The target is an archaeal PepSY domain-containing protein: MSGIRVEDAGSAQMAVKRYLASQFGEKKVKDVRFSRAWYTPGSQKDVWEVEGDVVLKKGLFGKEELHFKFQIDPGTGRVIAYEI

The starting antibody Fv, numbered sequentially along its heavy chain (HC) and light chain (LC), is: VH: EVQLVESGGGLVQPGGSLRLSCAASGFTVSNYFMNWVRQAPGKGLEWVGEIIFNGGGDTTHYAESVKGRFTISRDDSKNSLYLQMNSLKTEDTAVYYCARDGIKLFDDDDDDDDDAPWGQGTTVTVSS VL: DIVMTQTPLSLSVTPGQPASISCKSSQSLDGINGNKSLNWVLQKPGQSPQRLIYEVSNRDSGVPDRFSGSGSGTDFTLKISRVEAEDVGVYYCMQWLLPITFGQGTKLEIK

Folding the sequences together gives this model.
């Protein structure tokens, strides 16, 4: 499986930032703030859990803030699941 | 004007060490994902690694071919990045570029066009 | 690692004619909501690389509209509708799901 192992919370947060940029566009994502990042062992697969808020550009002058939760595969750094 | 200027390249023997610098102007390095990319003579581009400042420290990632030998760091007071290269091999011979990602780490904005600039490169030759 | 494969590796094009460059990835670059992790980079002779297209289809500032990018999944294409002399160089596709990887490059020359 391709990817980079995610060995700490900072790397998990970076994976989330990259994902948000890919989904909303690098010029639409104005800020990302993290509230929690933690490693959760699981019977099927371990995951990084990452929670926070993203600020998106809305129109010419506006901003929109969305709360997110992500599960990141620690072996590949890829998003397994999300709520936003 | 946004610029990236690499320096510190040179001739070094296998097993040696060298430190490259990347001086940034026109933007604050710690606000962006920053990368090192290299190009061996006559070859294509190869990603070396990246550094991301997250307020409490740096997160770094490296290509497998350099992991354990190269270390990326930054100095905010000089608005600069560094690539410390140890245990150099002949296959590390390349032009080394630093490059700014278009993705910002912190909301700051000015209205710049969020280009993804590359420096002009610095040449490392690893040879007996 | 995701292997990026470009075809052709070399093009000779008469000025004013179209050009098309294919980039295939060894794994889907689609995320949950899209395929935005693919960029195109141009290295003109004697110059450092510069980003041309980001997120599959968005032109960087100053890039002429004769350049267009498209694709999804594993198949991506850069098209130049009318090649000009200033377009010579080596074109790389790249993906930025870590580790970042580049295609081999496609050298564009004027016939």
């Amino acid at each position: 499986m391709s990817g980079i192992r995610v060995e700490d919370a900072g790397s998990a947060q970076m994976a989330v930032k990259r994902y948000l940029a890919s989904q909303f566009g690098e010029k639409k994502v104005k800020d990302v703030r993290f509230s929690r990042a933690w490693y959760t062992p699981g019977s099927q697969k371990d995951v990084w859990e990452v929670e926070g808020d993203v600020v998106l550009k809305k129109g010419l002058f506006g901003k929109e803030e969305l709360h997110f939760k992500f599960q990141i595969d620690p072996g590949t750094g890829r998003v397994i699941a999300y709520e936003i | 004007e946004v610029q990236l200027v690499e320096s510190g390249g040179g001739l070094v023997q296998p097993g040696g060490s060298l430190r490259l610098s990347c001086a940034a102007s026109g933007f604050t390095v710690s606000n962006y994902f920053m990368n090192w990319v290299r190009q061996a003579p006559g070859k294509g581009l190869e990603w070396v690694g990246e550094i991301i400042f997250n307020g409490g420290g740096d997160t770094t990632h490296y290509a497998e071919s350099v992991k354990g030998r190269f270390t990326i760091s930054r100095d905010d007071s000089k608005n600069s990045l560094y690539l410390q290269m140890n245990s150099l091999k002949t296959e590390d011979t390349a032009v080394y570029y630093c490059a700014r990602d278009g993705i910002k780490l912190f909301d700051d904005d000015d209205d710049d066009d969020d280009d993804a600039p590359w420096g002009q490169g610095t040449t490392v030759t690893v040879s007996s | 690692d995701i292997v990026m494969t470009q075809t052709p590796l070399s093009l000779s094009v008469t000025p004013g004619q179209p050009a098309s460059i294919s980039c295939k990835s060894s794994q889907s670059l689609d995320g949950i909501n899209g395929n935005k992790s693919l960029n195109w980079v141009l290295q003109k002779p004697g110059q450092s690389p510069q980003r041309l297209i980001y997120e599959v289809s968005n032109r960087d500032s100053g890039v002429p509209d004769r350049f267009s990018g498209s694709g999804s999944g594993t198949d991506f294409t850069l098209k130049i509708s009318r090649v000009e002399a200033e377009d010579v160089g080596v074109y790389y596709c790249m993906q930025w799901l870590l580790p970042i990887t580049f295609g081999q490059g496609t050298k564009l020359e004027i016939k």

All structures and outcomes are predictions of interface quality, and none has been checked by experiment.

The first trial, HC Gly102Tyr + HC Asp107Asn, scores below the starting design. Both swaps lie in CDR-H3, one adding an aromatic ring at a flexible position and the other removing a negative charge. Neither design can be placed reliably on the target, so contacts offer no explanation, and the start remains the working design.

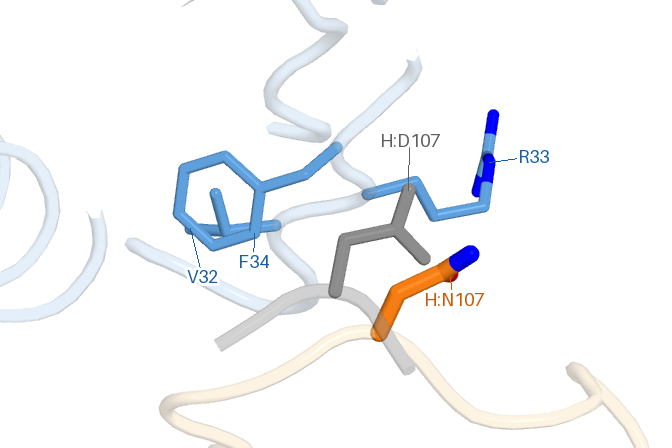
HC Asp107Asn near target Val32, Arg33 and Phe34, with the earlier binder laid onto the variant's pose, the old side chain gray, the new one orange and target residues blue. Only one of the repeated predictions is pictured each time, with dashes for its possible hydrogen bonds; only those that persist from model to model count as bonds in the text.

HC Gly102Ser is predicted to weaken binding. It puts a small hydroxyl side chain at the same CDR-H3 position, but the binding mode stays uncertain, as does the reason for the decline.

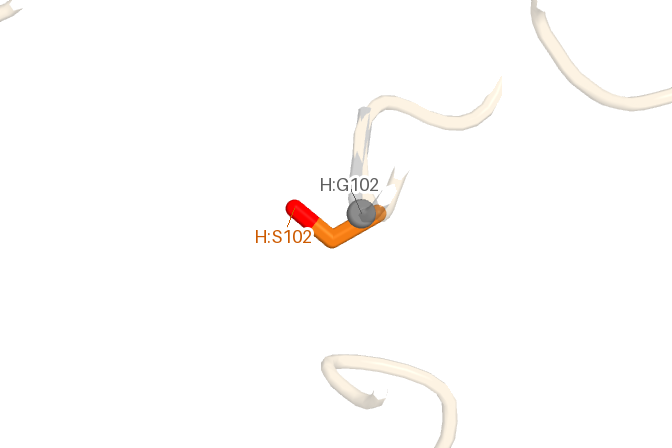
HC Gly102Ser, with the earlier binder laid onto the variant's pose and no target residue near enough to draw.

HC Phe33Glu + LC Pro99Ala is expected to hurt. An acid replaces an aromatic ring in CDR-H1, and CDR-L3 loses a proline's backbone constraint. There is still no dependable pose to interpret, and neither swap is kept.

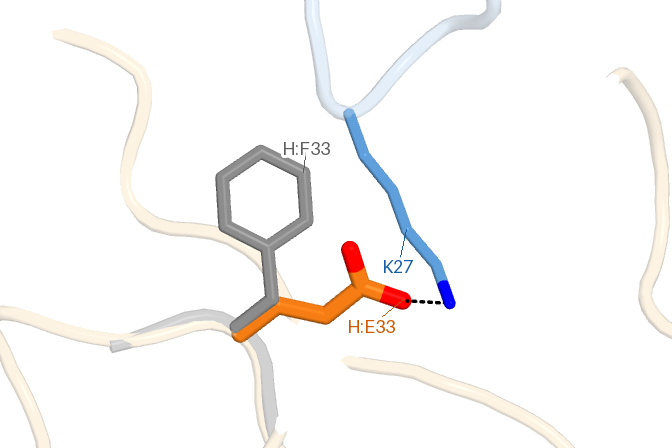
HC Phe33Glu near target Lys27, with the earlier binder laid onto the variant's pose.

LC Ile32Phe is predicted to strengthen binding greatly and becomes the working design. The antibody now adopts a defined pose, in which this CDR-L1 phenylalanine rests against target Tyr19, Gln23 and Phe24 on a helix, Phe70 and Tyr82 on strands, and the terminal Ile84. Its backbone also hydrogen-bonds to target Gln23. Since isoleucine is already hydrophobic, the gain probably comes from size and shape, with a broad, flat ring suiting this aromatic patch better than a short, branched chain.

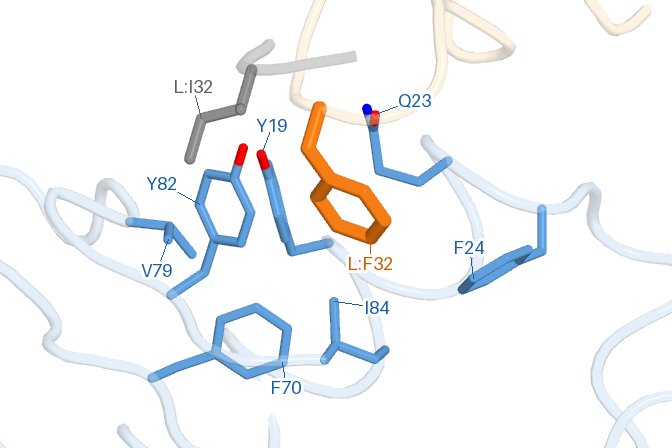
LC Ile32Phe among target Tyr19, Gln23, Phe24, Phe70, Val79, Tyr82 and Ile84.

HC Leu105Trp + LC Glu55Asn scores far below the new working design. Before the swaps, HC Leu105 in CDR-H3 grazes target Lys17, while LC Glu55 in CDR-L2 lies against target Gly25 and hydrogen-bonds to the backbone of Glu26. Asparagine removes the like-charge pairing between the two glutamates, yet the variant has no reliable pose. The bulky indole, a disturbed hydrogen bond or both could be responsible.

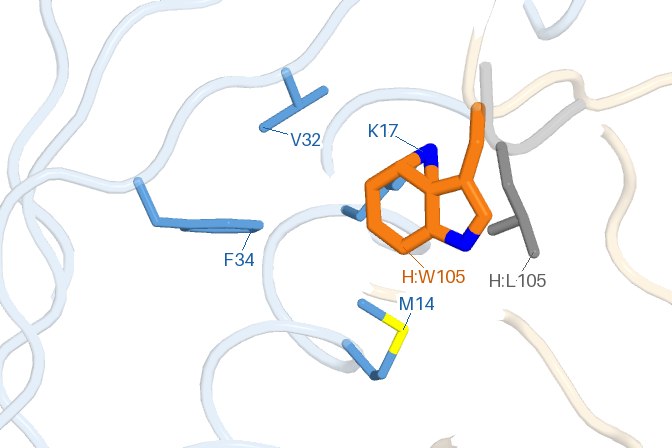
HC Leu105Trp beside target Met14, Lys17, Val32 and Phe34.

LC Gly34Arg is predicted to be strongly deleterious. The glycine sits just beyond LC Phe32 in CDR-L1 and hydrogen-bonds through its backbone to target Gln23. With arginine the pose becomes uncertain, suggesting that this closely approaching loop lacks room for a long side chain or needs glycine's conformational freedom.

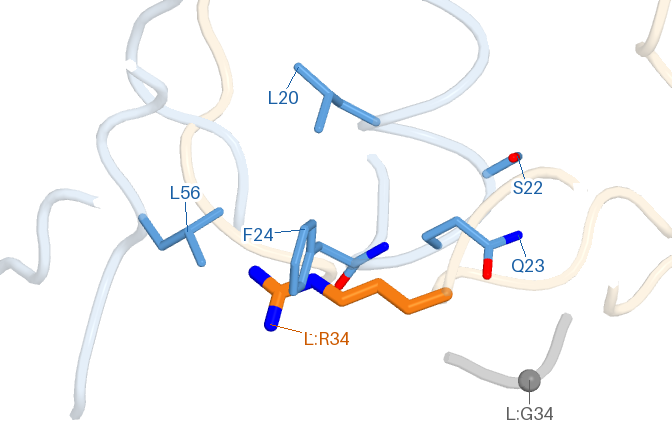
LC Gly34Arg, laid onto the earlier pose, near target Leu20, Ser22, Gln23, Phe24 and Leu56.

For LC Gly34Ala + LC Glu55Ser, the prediction is much weaker binding. The original residues hydrogen-bond to target Gln23 and the Glu26 backbone, respectively, whereas the variant cannot be placed with confidence. Even a methyl group may disturb CDR-L1, and serine may be too short to reach the target loop, but the two effects are not separated here.

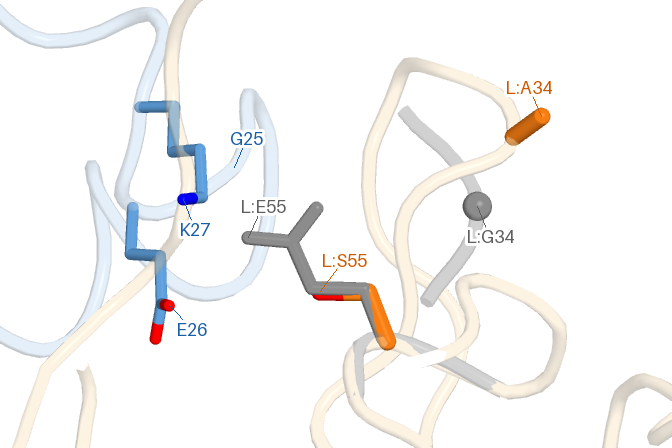
LC Gly34Ala + LC Glu55Ser, laid onto the earlier pose, with target Gly25, Glu26 and Lys27.

LC Phe32Thr is expected to hurt severely. The ring that lies among target Tyr19, Phe24, Phe70 and Tyr82 gives way to a small polar side chain, and the defined pose disappears. Threonine is beta-branched like the original isoleucine, and presumably neither covers the patch as phenylalanine does.

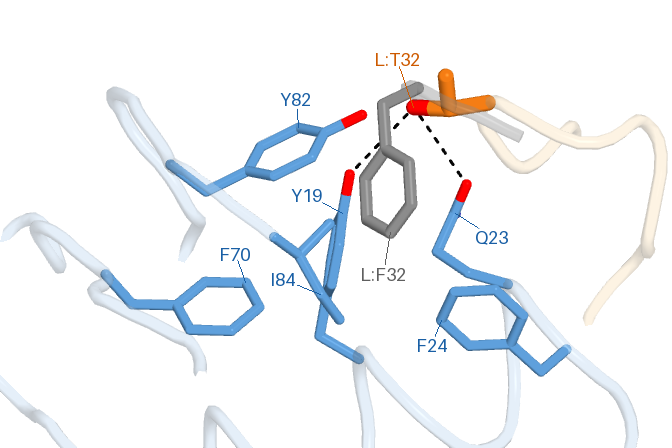
LC Phe32Thr facing target Tyr19, Gln23, Phe24, Phe70, Tyr82 and Ile84.

LC Gly31Tyr + LC Phe32Asn scores far below the working design. LC Gly31 only skims target Tyr19 and Gln23, so the pair in effect moves the aromatic ring to a peripheral position and leaves an amide facing the hydrophobic patch. No dependable pose remains. A neighboring tyrosine apparently cannot stand in for the phenylalanine, although losing the glycine may carry its own cost.

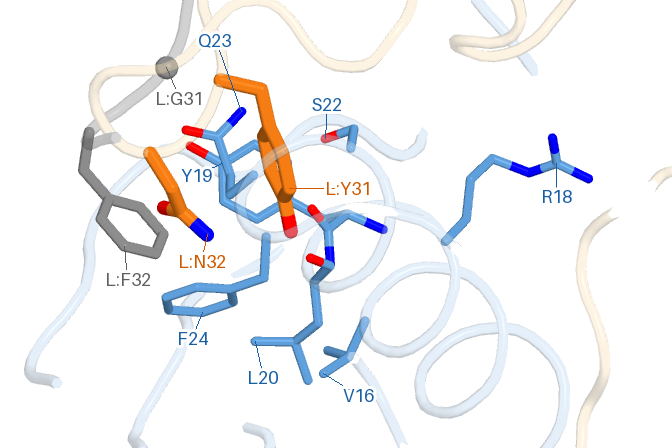
LC Gly31Tyr + LC Phe32Asn, laid onto the earlier pose, near target residues including Tyr19, Gln23 and Phe24.

LC Tyr54Ile is predicted to weaken binding sharply. This framework tyrosine, adjacent to CDR-L2, leans on Glu26 and Lys27 in a target loop, and with isoleucine the placement becomes unreliable. The ring likely offers those long side chains a surface that isoleucine cannot, showing how a framework residue can matter to an interface.

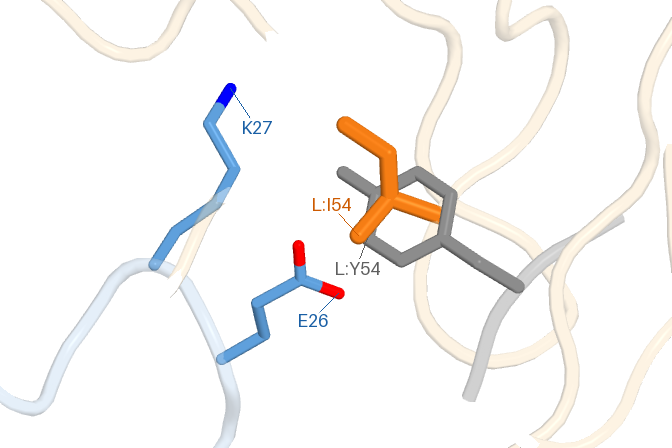
LC Tyr54Ile next to target Glu26 and Lys27.

LC Trp96Thr + LC Leu97Phe is predicted to be highly deleterious. In CDR-L3, LC Trp96 covers Arg18, Ala21 and Ser22 of the target helix and makes a backbone hydrogen bond to Arg18, while LC Leu97 has only marginal contact with target Ser22 and Arg78. The variant has no settled pose. Loss of the indole's broad surface is a plausible cause, though the added phenylalanine may contribute.

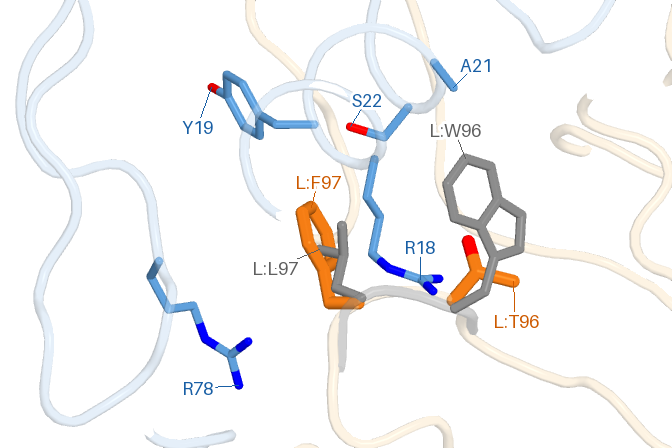
LC Trp96Thr + LC Leu97Phe, laid onto the earlier pose, with target Arg18, Tyr19, Ala21, Ser22 and Arg78.

With HC Asn54Ser + LC Leu98Asp, binding is expected to suffer greatly. HC Asn54 in CDR-H2 touches target Met14, and LC Leu98 in CDR-L3 rests on target Ile4 and Arg18 while its backbone hydrogen-bonds to Arg78. An aspartate might seem suited to those arginines, but the pose becomes uncertain. Lost nonpolar contact may outweigh any charge attraction, or the shorter HC side chain may be at fault.

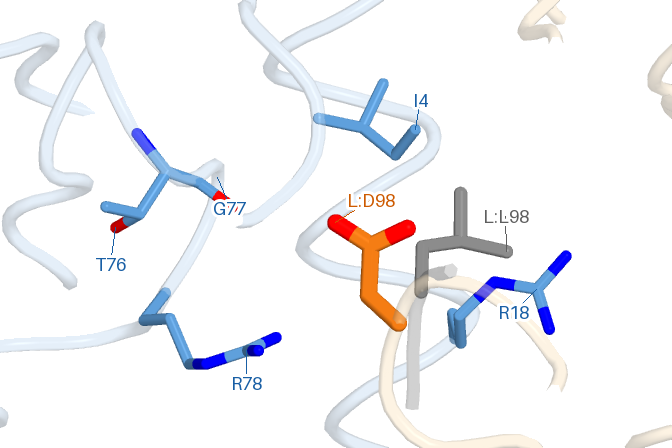
LC Leu98Asp, laid onto the earlier pose, near target Ile4, Arg18, Thr76, Gly77 and Arg78.

LC Glu55His + LC Pro99Leu scores far below the working design. The swaps replace the glutamate that meets target Gly25 and Glu26 and the CDR-L3 proline that sits against target Gly3 and Ile4, leaving no trustworthy pose. Histidine may not reproduce the hydrogen bond, and leucine may loosen the loop. Every variant lacking LC Glu55 fares poorly, but each carries a second swap, so its own importance is unresolved.

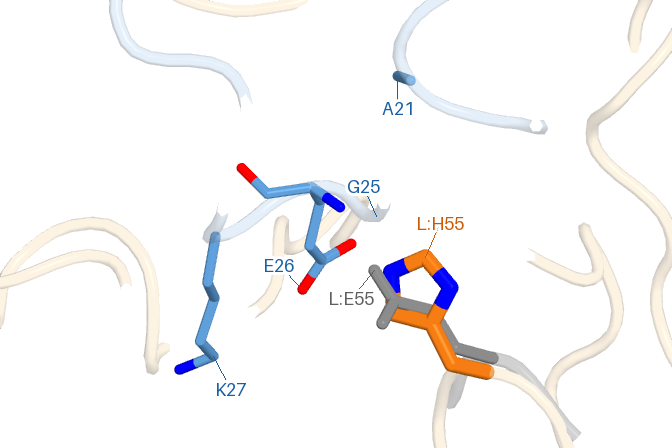
LC Glu55His, laid onto the earlier pose, beside target Ala21, Gly25, Glu26 and Lys27.

HC Ile52Phe + HC Gly102Ser is predicted to be beneficial, and both swaps are kept. In CDR-H2, phenylalanine contacts target Met14 as isoleucine does, while the CDR-H3 serine turns a glancing contact with target Glu26 into a hydrogen bond. Nearby, HC Asn54 leaves target Met14 to lie against Gly10 and hydrogen-bond to Asp8 and Ser11, and HC Thr59 loses its packing with target Ser11 and Met14. The new hydrogen bonds may explain the gain, but neither swap can be credited alone. Because HC Gly102Ser by itself scores below the start, any benefit from it presumably depends on the established pose or on the accompanying swap.

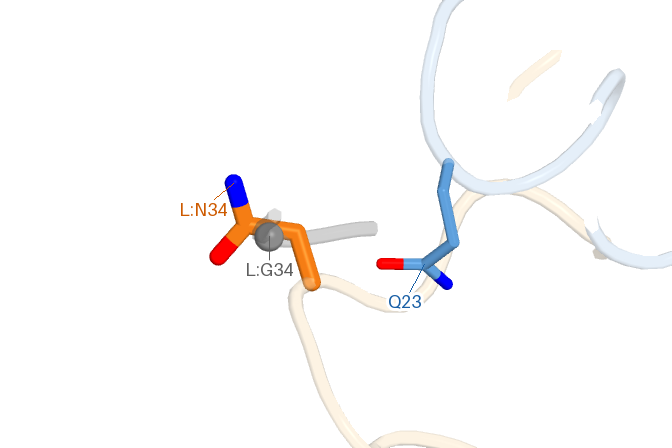
LC Gly34Asn near target Gln23.

That caption's swap, LC Gly34Asn, is tried just before the HC pair, on the working design carrying only LC Ile32Phe, and is predicted to weaken binding greatly. The glycine's backbone hydrogen bond to target Gln23 gives way to an uncertain pose. Asparagine tolerates some of the backbone angles typical of glycine, so its failure hints that the position lacks space for a side chain.

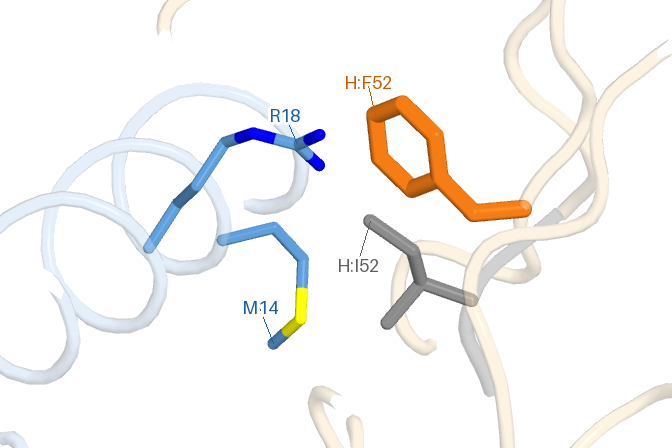
HC Ile52Phe beside target Met14 and Arg18.

The best design overall carries LC Ile32Phe + HC Ile52Phe + HC Gly102Ser. It scores far above the start, although its interface is predicted with only moderate confidence. Its sequence is: VH: EVQLVESGGGLVQPGGSLRLSCAASGFTVSNYFMNWVRQAPGKGLEWVGEIFFNGGGDTTHYAESVKGRFTISRDDSKNSLYLQMNSLKTEDTAVYYCARDSIKLFDDDDDDDDDAPWGQGTTVTVSS VL: DIVMTQTPLSLSVTPGQPASISCKSSQSLDGFNGNKSLNWVLQKPGQSPQRLIYEVSNRDSGVPDRFSGSGSGTDFTLKISRVEAEDVGVYYCMQWLLPITFGQGTKLEIK

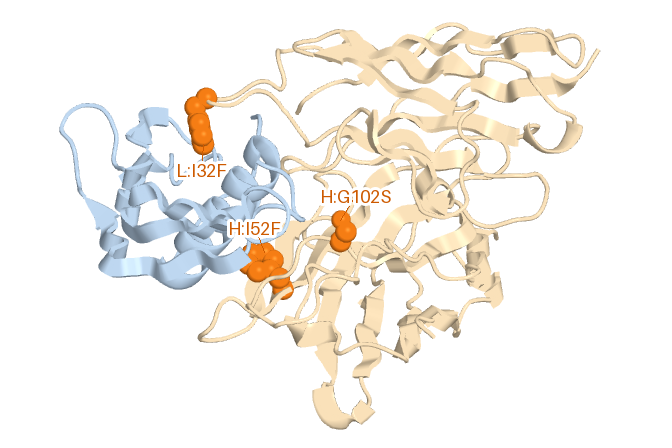
The whole final complex, with the target pale blue, the binder pale orange and the side chains that differ from the start shown as orange spheres.

For this target, the predictions favor above all a phenylalanine at LC 32, set into the patch around target Tyr19, Phe24, Phe70 and Tyr82, with glycine at LC 34 so that the CDR-L1 backbone can bond to target Gln23. Along the target helix, the preferred design presents aromatic surfaces: LC Trp96 over Arg18, Ala21 and Ser22, and HC Phe33 and HC Phe52 against Met14. LC Pro99 meets the target's N-terminal loop, and tyrosine is favored over isoleucine at LC 54, though it is not among the final model's main contacts.

Polar partners surround this core. HC Asn54 bonds to target Asp8 and Ser11, and HC Ser102 to target Glu26. Salt bridges, untested by any swap, join HC Glu50 to target Arg18, LC Arg51 to target Glu26 and HC Asp114 to target Lys27. The predictions argue most clearly against small or branched residues at LC 32 and added side chains at LC 34. On the weaker evidence of paired swaps, they also discourage shrinking LC Trp96, putting an acid at LC 98, enlarging HC Leu105, and replacing LC Glu55 or LC Pro99.